Antibody changes at a helical surface of an archaeal MazG-like protein

The binder covered a helical, largely acidic surface of an archaeal NTP pyrophosphohydrolase MazG-like domain-containing protein. The target sequence shown may be one domain of that protein, and the binder was an antibody Fv.

Target: MDLELKELQSKMKEMYFEKDSQRGIYATFTWLVEEVGELAEALLSNNLDSIQEELADVIAWTVSIANLEGIDIEEALKKKYKL

Starting design: VH: QVQLVQSGAEVKKPGSSVKVSCKASGGTYRKFIIGWVRQAPGQGLEWVGSVIMHRGRANYARKFQGRVTITADKSSNIAYMELTSLRFEDTAVYYCARDIPNPTLSRSGHDPTALEVWGQGTTVTVSS VL: QSALTQPPSASGSPGQSVTISCTGTYNDVERYIYASWYQQHAGKVPKLMIFETSYRPSGVPDRFSGSKSGNTASLTVSGLQAEDEADYYCSSPNVVTQTSVFGGGTKLTVL

Computed backbone of the complex, before any changes:
């Protein structure tokens, strides 16, 4: 079964929302930026397995930001890009 | 199988320093944390600090701030804990331990987690 | 001083259940406990029994269970056996400072 954006967002909320709330939005964003740096390192080293892993982590941290702000990512994408 | 092997026992004088090593071998997961925990004779477990191995970033319990330095050599998978200005009450067994992998694909090496695999311990005795 | 409070001792007879508590008592905003539990037999290295409140690592019997209510985490050992006699430590992280702390430990005696 394909992973749905709403299901991903719900799962990340179940696993991490309480910790992310304690950390706060700006510290959570700082971790997203750190993970983008890890993705950059993977790209520069041309390591496909690391690139795959870091892409997933960047998305997961982005979902955490959306959860902290109470934003439905799927609906935001549909609205922004007329999908 | 993940294994942690620590350096051998040390006898030190007050005011000196000790540096304990912890070599991680086995396992394939590259993002992990090494925590350091000590236990004085007849006492409980005390968290000293930790290091994120792939980044070299360390965090310390407030009690040890200024006296402890934890470092990582990611090319050899060795973590080090150095404790300076030793006192008699620093006499303890010092353990290193590796965190348990998260069950998801995110947050490994970034969130503090439980310590799953423990080294054998290094006895540090501070005596005159 | 530990931010996690455990009773210093607990006891039970074989076959009974025993619950050990771990309460966040520090003045910081540590209202969220994410307990892990460690078993330590005399002279041995600690062994992880529970992490993230209620999860068991592979190889830990299901008679060991964890839960929480508010800022108190609990370890329950059901079907108590003689080999369960050990010291038990809880630990919880501070996600803001990325540090951890251990409780003072509980000596479990099997009568």
């Amino acid at each position: 079964m394909d992973l749905e954006l709403k299901e991903l967002q719900s799962k990340m909320k179940e696993m991490y929302f309480e910790k992310d709330s304690q950390r706060g939005i700006y510290a959570t964003f700082t971790w997203l930026v750190e993970e983008v740096g890890e993705l950059a390192e993977a790209l520069l080293s041309n390591n496909l397995d690391s690139i795959q892993e870091e892409l997933a982590d960047v998305i997961a941290w982005t979902v955490s930001i959306a959860n902290l702000e109470g934003i439905d990512i799927e609906e935001a994408l549909k609205k922004k890009y007329k999908l | 199988q993940v294994q942690l092997v620590q350096s051998g026992a040390e006898v030190k004088k007050p005011g000196s320093s000790v540096k304990v090593s912890c070599k991680a071998s086995g396992g394939t997961y590259r993002k992990f944390i090494i925590g350091w925990v000590r236990q004085a004779p007849g006492q409980g477990l005390e968290w000293v600090g930790s290091v994120i191995m792939h980044r070299g970033r360390a965090n310390y319990a407030r009690k040890f701030q200024g006296r402890v330095t934890i470092t990582a050599d990611k090319s050899s998978n060795i973590a080090y804990m150095e404790l300076t200005s030793l006192r008699f009450e620093d006499t303890a067994v010092y353990y290193c331990a590796r965190d348990i992998p998260n069950p998801t694909l995110s947050r490994s090496g970034h969130d503090p987690t439980a310590l799953e695999v423990w080294g054998q311990g290094t006895t540090v005795t501070v005596s005159s | 001083q530990s931010a996690l409070t455990q009773p210093p001792s607990a006891s039970g007879s074989p076959g009974q259940s025993v619950t050990i508590s771990c309460t966040g008592t520090y003045n910081d905003v540590e209202r969220y406990i994410y307990a892990s539990w460690y078993q330590q037999h005399a002279g041995k290295v600690p062994k992880l029994m529970i992490f993230e409140t209620s999860y068991r690592p592979s190889g830990v019997p299901d008679r060991f269970s964890g839960s929480k209510s508010g800022n108190t985490a609990s370890l329950t050992v059901s079907g108590l056996q003689a080999e369960d006699e050990a010291d038990y430590y809880c630990s919880s992280p501070n996600v803001v400072t990325q540090t951890s702390v251990f409780g003072g430990g509980t000596k479990l005696t099997v009568l």

Numbering is sequential along each chain. Binder residues are marked heavy or light, and unmarked residues belong to the target. The covered surface included an acidic stretch (E34, E35, E38, E53, E54 and D57), a nonpolar and aromatic group (M15, Y16, W31, A60 and W61), and a polar segment from E18 to R23. At the start, the heavy chain faced the first two regions and the light chain mainly the third.

All structures and outcomes were computed, and none was measured in an assay. Each round was compared with the parent sequence, meaning the best design up to that point.

1. Light E52Y, in CDR-L2, was predicted to be deleterious. The glutamate had formed a salt bridge with K19, whereas the tyrosine hardly reached that lysine. Heavy D111 picked up a salt bridge to K19, and light Y34 lost its hydrogen bond to E18 while gaining one to the K19 backbone. These adjustments apparently did not make up for removing a well-placed negative charge, and the change was dropped.

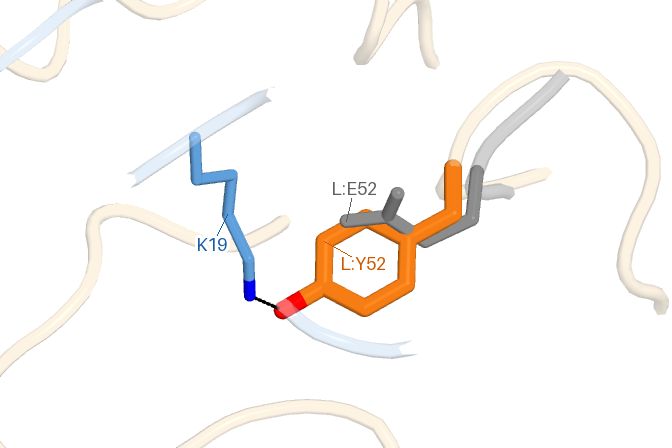
Light E52Y beside target K19, with the old side chain in gray, the new one in orange and target residues in blue. Dashes in these pictures mark polar contacts in a single prediction; the text counts only contacts that most of the models share.

2. Light V96T, in CDR-L3, was expected to reduce affinity. Valine had packed against Q22, but threonine, similar in size and more polar, only grazed it. The hydrogen bonds from light Y34 to Q22 and from heavy H110 to E34 disappeared, as did the salt bridge from heavy D111 to R23, although heavy K74 gained one with E41. A small nonpolar contact may therefore have helped to seat the surrounding loops. The valine was retained.

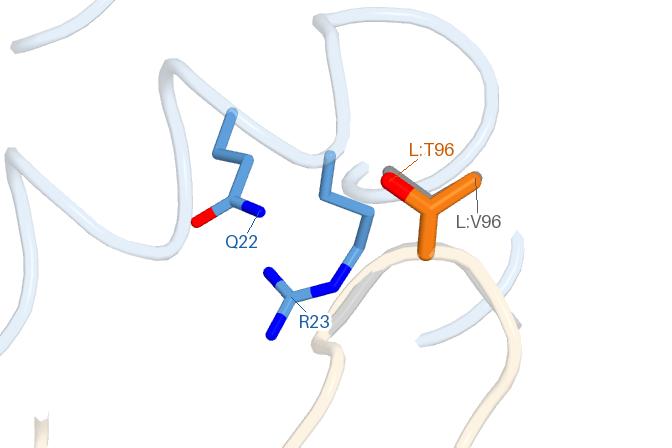
Light V96T with target Q22 and R23.

3. Heavy R107S/light Y34D, in CDR-H3 and CDR-L1, gave a large predicted loss. The arginine had lain against Y16 and W61, paired with D20 and hydrogen-bonded to S64, though it also sat near the like charge of R23. The tyrosine had packed on E18 and K19 and hydrogen-bonded to E18 and Q22. The variant could not be placed reliably on the target, so its contacts were unknown. Two large, well-connected side chains had been shortened together, and this round could not divide the loss between them. Neither change was kept.

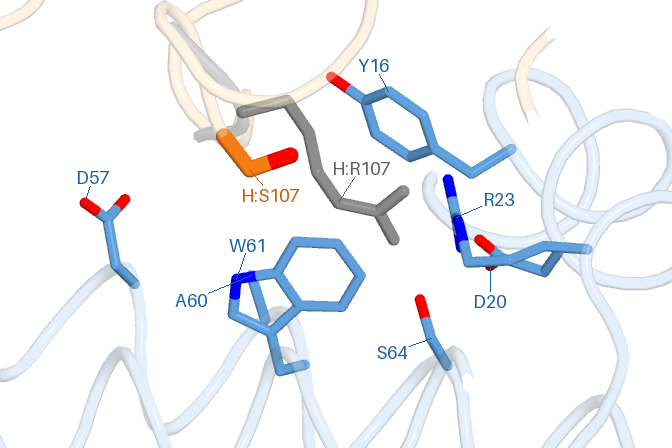
Heavy R107S among target Y16, D20, R23, W61 and S64.

4. Heavy T104W/S106N, both in CDR-H3, was predicted to be neutral. Threonine had packed on M15 alone, while tryptophan spread across K11, M12 and M15 and made a backbone hydrogen bond with Y16. At heavy position 106, serine and asparagine both just brushed Y16. The added contact area brought no evident benefit in this pairing, and the parent sequence was unchanged.

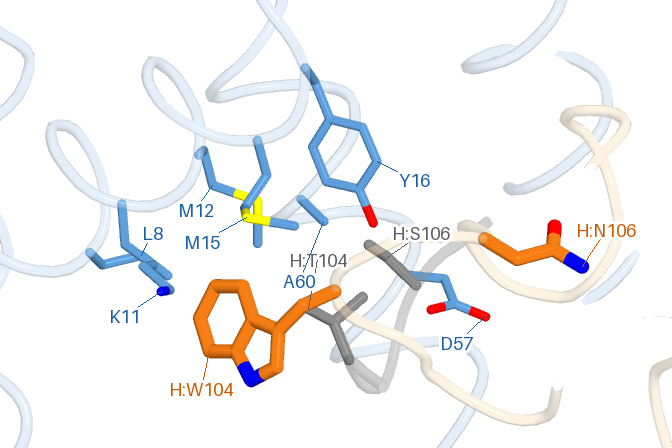
Heavy T104W/S106N near target K11, M12, M15 and Y16.

5. Heavy Y29D/light S100Q, in CDR-H1 and CDR-L3, left predicted affinity about the same. Neither position held a persistent contact with the target before or after the change. Light V95 lost its packing on Q22 without apparent cost. The result was consistent with both side chains lying outside the working interface, and the pair was not adopted.

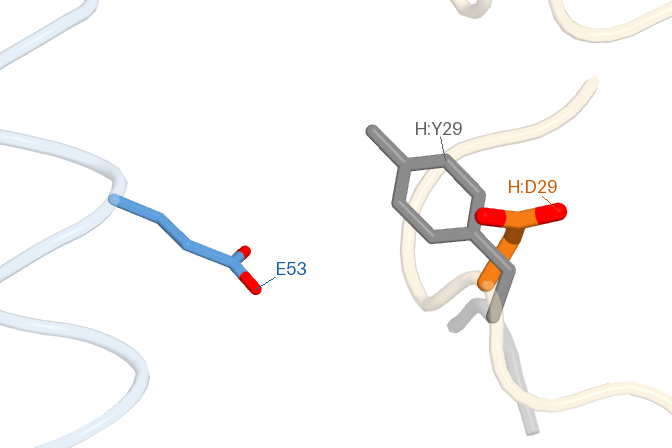
Heavy Y29D with target E53.

6. Light Y34G, in CDR-L1, was expected to make a much weaker binder. Glycine removed both the ring that lay against E18 and K19 and the capacity for side-chain hydrogen bonds to E18 and Q22, and no dependable bound structure emerged. As a single change, it showed how heavily the prediction relied on this tyrosine, probably for packing and polar contacts together, although added loop flexibility may have contributed. It also suggested that losing the tyrosine could have sufficed for the result in round 3. The tyrosine stayed.

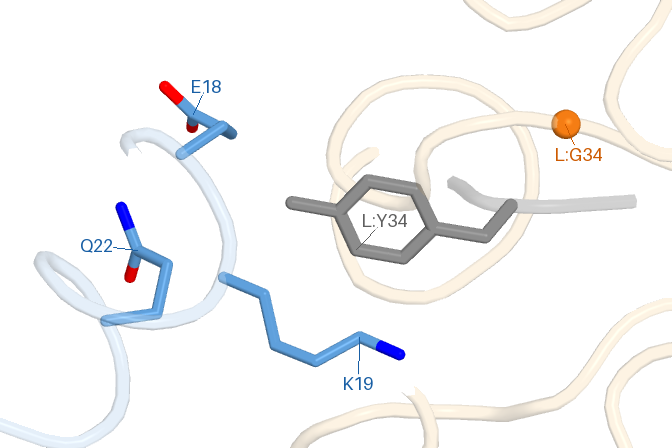
Light Y34G with target E18, K19 and Q22.

7. Heavy S106G/light V96M, in CDR-H3 and CDR-L3, produced a predicted loss. Glycine made a backbone hydrogen bond with Y16, which serine had scarcely touched, but methionine replaced the valine's packing on Q22 with glancing contacts to Q22 and R23. Hydrogen bonds from heavy H110 to E34 and light Y34 to E18 were lost, while new ones joined heavy R30 to S50 and light Y34 to the K19 backbone. Taken with round 2, this suggested that light position 96 suited a compact nonpolar side chain, though an effect of the glycine could not be excluded. Both changes were discarded.

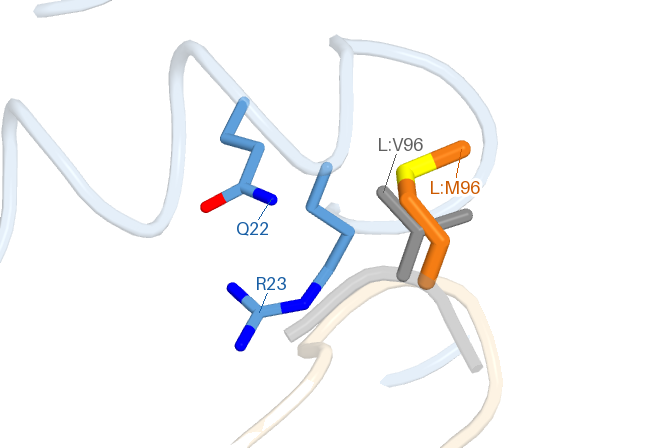
Light V96M with target Q22 and R23.

8. Heavy H110N/light V95A, in CDR-H3 and CDR-L3, was predicted to be strongly deleterious. The histidine had packed against W31 and W61 while hydrogen-bonding to E34 and E35, and the valine had rested on K19 and Q22. The variant's position on the target was too uncertain for contacts to be assigned. Both replacements were smaller and plausibly left gaps, but their effects were not separated. The parent sequence was retained.

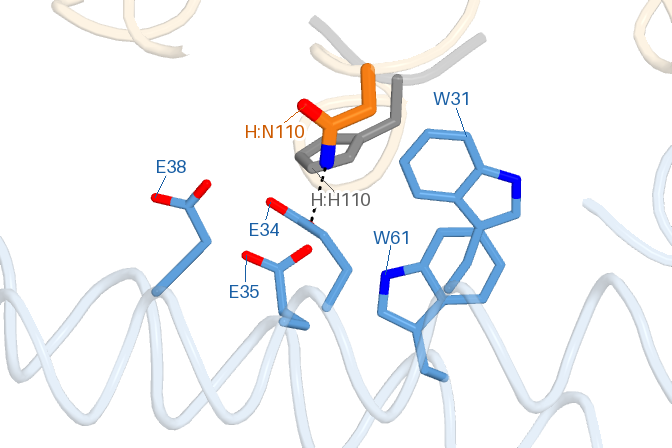
Heavy H110N among target W31, E34, E35, E38 and W61.

9. Heavy R57K/L105Y/D111G, with the first change in CDR-H2 and the others in CDR-H3, gave neither a predicted gain nor a loss. Lysine did not maintain the arginine's packing on W31, glycine gave up the aspartate's salt bridge with R23, and heavy position 105 stayed clear of the target. Elsewhere, heavy K74 paired with E41, and hydrogen bonds formed from heavy R30 to S50 and from heavy R107 to the A60 backbone. The lost contacts were either minor or offset by the new ones. The set was not carried forward.

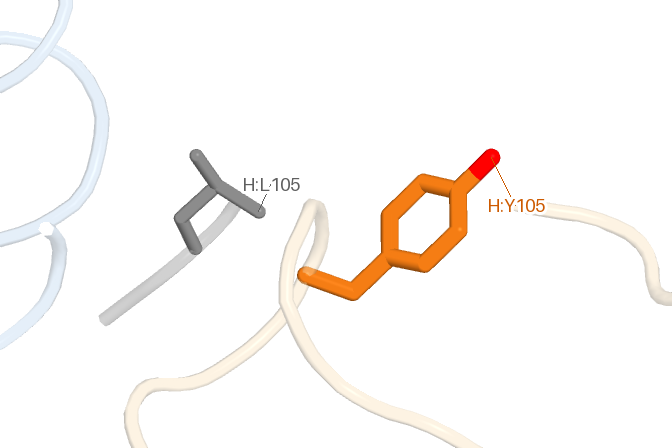
Heavy L105Y, with the old binder laid onto the new pose and no target residue near enough to draw.

10. Heavy Y29A/R30G/light Y34L, in CDR-H1 and CDR-L1, was expected to reduce affinity. Heavy position 29 again made no lasting contact, but glycine at heavy position 30 abolished the salt bridges with E53 and E54. Leucine kept the tyrosine's packing on K19 while losing E18 and Q22, and heavy D111 gained a salt bridge with K19. The loss was milder than with light Y34G, perhaps because leucine preserved some bulk. The separate cost of removing the arginine remained unknown, and none of the changes was kept.

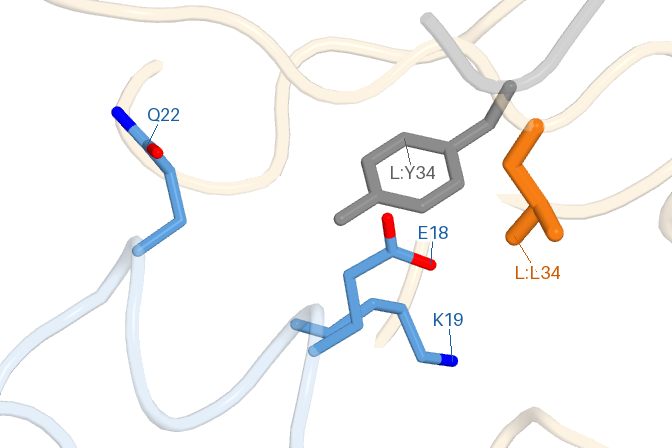
Light Y34L with target E18, K19 and Q22.

11. Heavy R55L/P101D, in CDR-H2 and CDR-H3, gave a predicted gain. The arginine's salt bridges with E34 and E38 were exchanged for leucine packing on W31 and E34, and light V95 lost its contact with Q22. Heavy position 101 did not engage the target as either proline or aspartate. A nonpolar side chain beside the W31 ring may have been worth more than the charge pairs, but replacing a proline could also have altered CDR-H3 indirectly. Both changes entered the parent sequence.

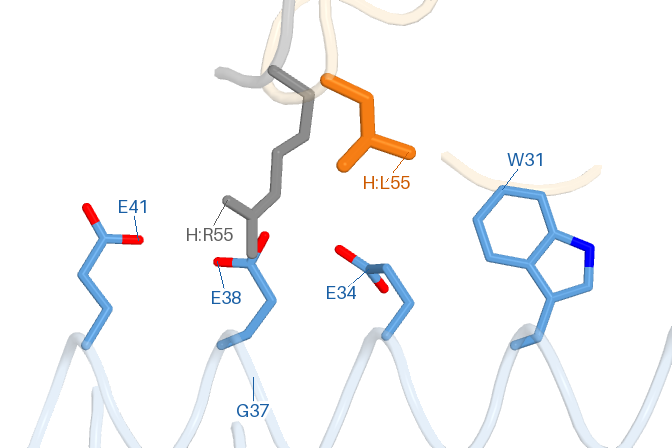
Heavy R55L with target W31, E34 and E38.

12. Heavy R107L, in CDR-H3, was predicted to be neutral. Leucine kept the packing on Y16 and W61 and added A60, but gave up the salt bridge with D20 and the hydrogen bond to S64. Nearby, heavy T104 packed on M15 and took over a backbone hydrogen bond to Y16 from heavy P103. Heavy S108 gained a hydrogen bond to E35, while heavy H110 lost its contacts with E35 and W61. The even trade suggested that hydrocarbon bulk could serve here without a positive charge. The parent sequence kept its arginine.

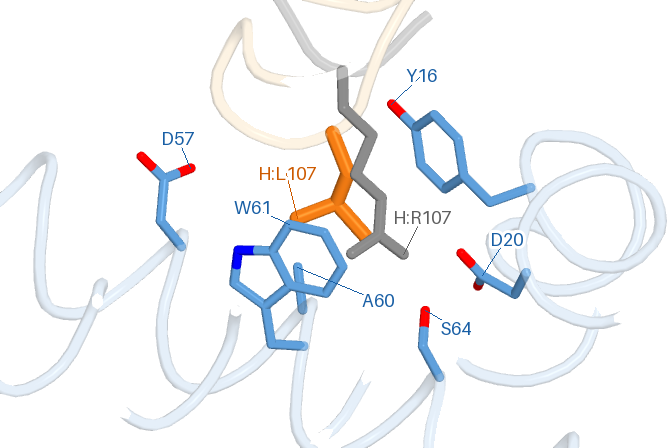
Heavy R107L among target Y16, D20, A60, W61 and S64.

13. Heavy H110K, in CDR-H3, was expected to enhance affinity. In the parent sequence, histidine packed on W31 and W61 and hydrogen-bonded to E35. Lysine preserved both tryptophan contacts and formed salt bridges with E34, E35 and E38. Its long hydrocarbon stem and charged tip seemed well matched to a site with aromatic rings beside a carboxylate cluster. The gain came despite a lost salt bridge between heavy K31 and D57, and the backbone hydrogen bond to Y16 passed from heavy P103 to heavy T104. This single change was carried forward.

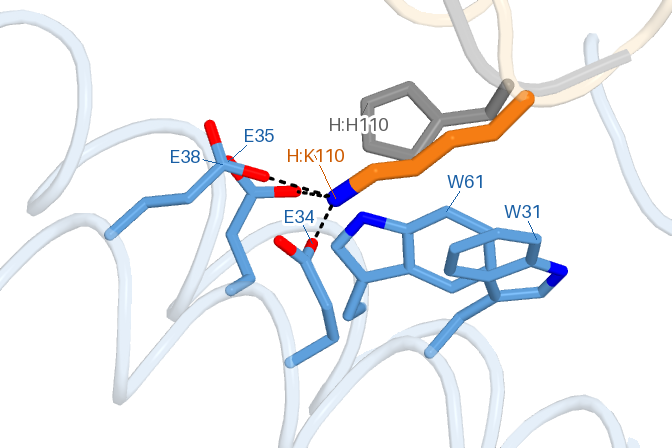
Heavy H110K among target W31, E34, E35, E38 and W61.

14. Heavy K31N/light Y34H/Q98F, in CDR-H1, CDR-L1 and CDR-L3, was expected to make a far weaker binder. Asparagine lost the lysine's salt bridges with E38 and E54 and scarcely reached E38. Histidine kept much of the tyrosine's role but lost the hydrogen bond to E18 and the packing on Q22, and heavy L55 came away from E34. Phenylalanine packed on W31, which glutamine had only skimmed. New contacts also joined heavy D111 to K19, light K68 to E18 and light V95 to Q22. Removing a positive charge from the acidic stretch and replacing the tyrosine were both plausible causes, and the whole set was dropped.

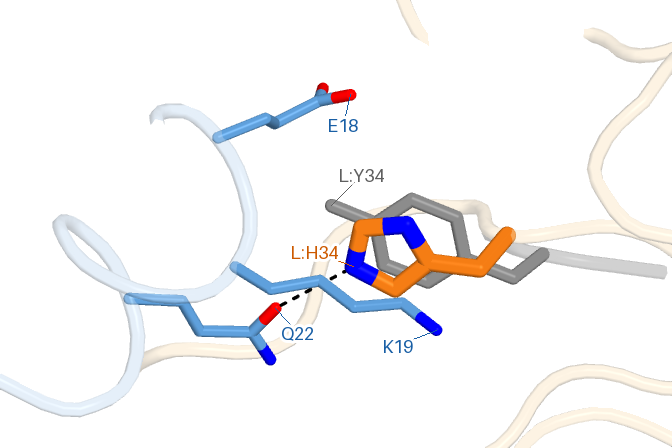
Light Y34H with target E18, K19 and Q22.

15. Heavy L55R/T104E/K110H, with the first change in CDR-H2 and the others in CDR-H3, resulted in a large predicted loss. Arginine regained salt bridges with E34 and E38 but gave up the leucine's packing on W31. Histidine still lay against both tryptophans, with only a hydrogen bond to E35 in place of the lysine's salt bridges. Glutamate lost the backbone hydrogen bond to Y16 and made little contact with M15 or Y16. New contacts from heavy H54 to E38, light K68 to E18 and light V96 to Q22 did not compensate. The result agreed with rounds 11 and 13, although adding a negative charge near an acidic target may also have cost something. The parent sequence stood.

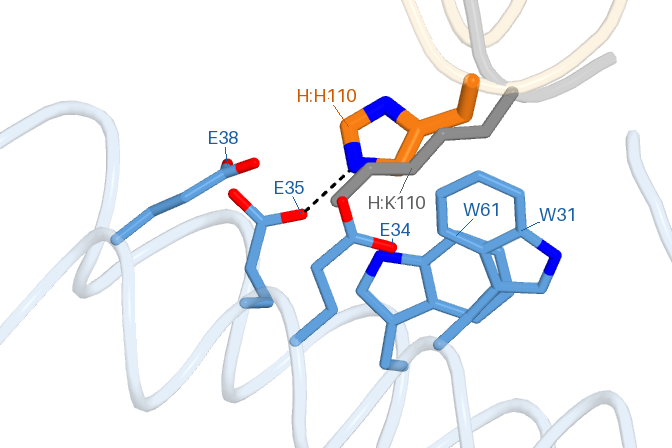
Heavy K110H among target W31, E34, E35, E38 and W61.

16. Heavy R57K/R107L/S108A, with the first change in CDR-H2 and the others in CDR-H3, was predicted to be beneficial. Lysine packed on W31, which the arginine by then hardly touched. Leucine again covered Y16, A60 and W61, giving up the bonds to D20 and S64 but removing a positive charge near R23. Alanine packed on D57 and W61, where serine had only brushed D57. Heavy R30 and heavy K31 gained salt bridges with E53 and D57, respectively, and heavy H54 hydrogen-bonded to E38, while light Y34 lost its hydrogen bond to Q22. Because heavy R107L alone had been neutral in an earlier parent sequence, the gain probably depended on its companions or on heavy K110. All three changes were kept.

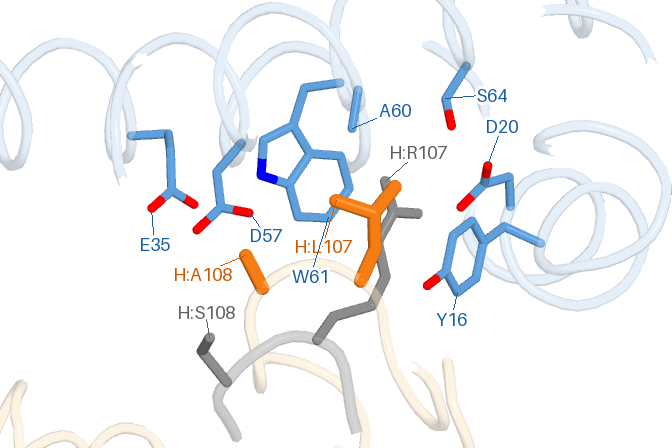
Heavy R107L/S108A with target Y16, D57, A60 and W61.

The design from round 16 was the best overall and was expected to be a much stronger binder than the start, with a confidently modelled interface. It carried heavy R55L/R57K/P101D/R107L/S108A/H110K and an unchanged light chain.

Final design: VH: QVQLVQSGAEVKKPGSSVKVSCKASGGTYRKFIIGWVRQAPGQGLEWVGSVIMHLGKANYARKFQGRVTITADKSSNIAYMELTSLRFEDTAVYYCARDIDNPTLSLAGKDPTALEVWGQGTTVTVSS VL: QSALTQPPSASGSPGQSVTISCTGTYNDVERYIYASWYQQHAGKVPKLMIFETSYRPSGVPDRFSGSKSGNTASLTVSGLQAEDEADYYCSSPNVVTQTSVFGGGTKLTVL

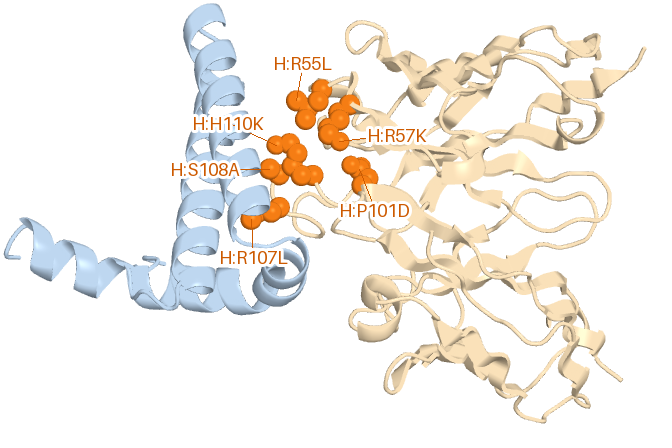
The whole final complex, with the target in pale blue, the binder in pale orange and side chains that differ from the start as orange spheres.

The predictions favored positive charge toward the acidic stretch and nonpolar packing on the neighboring aromatic residues. The clearest case was lysine at heavy position 110, which lay against W31 and W61 while pairing with E34, E35 and E38. Heavy R30 and heavy K31 covered further carboxylates, including E53, E54 and D57. The favored packing came from heavy L55 on W31, heavy L107 on Y16, A60 and W61, and heavy A108 on D57 and W61, although these improved the design only as parts of combined changes.

Along the polar segment, the predictions favored the original light-chain residues: tyrosine at position 34 against E18 and K19, a negative charge at position 52 for K19, and valine at position 96 against Q22. Every variant that replaced one of these fared worse, as did the combinations that removed the charge at heavy position 30 or 31, so such changes were the main ones to avoid. Extra bulk toward M15 and changes confined to positions away from the target brought no predicted benefit.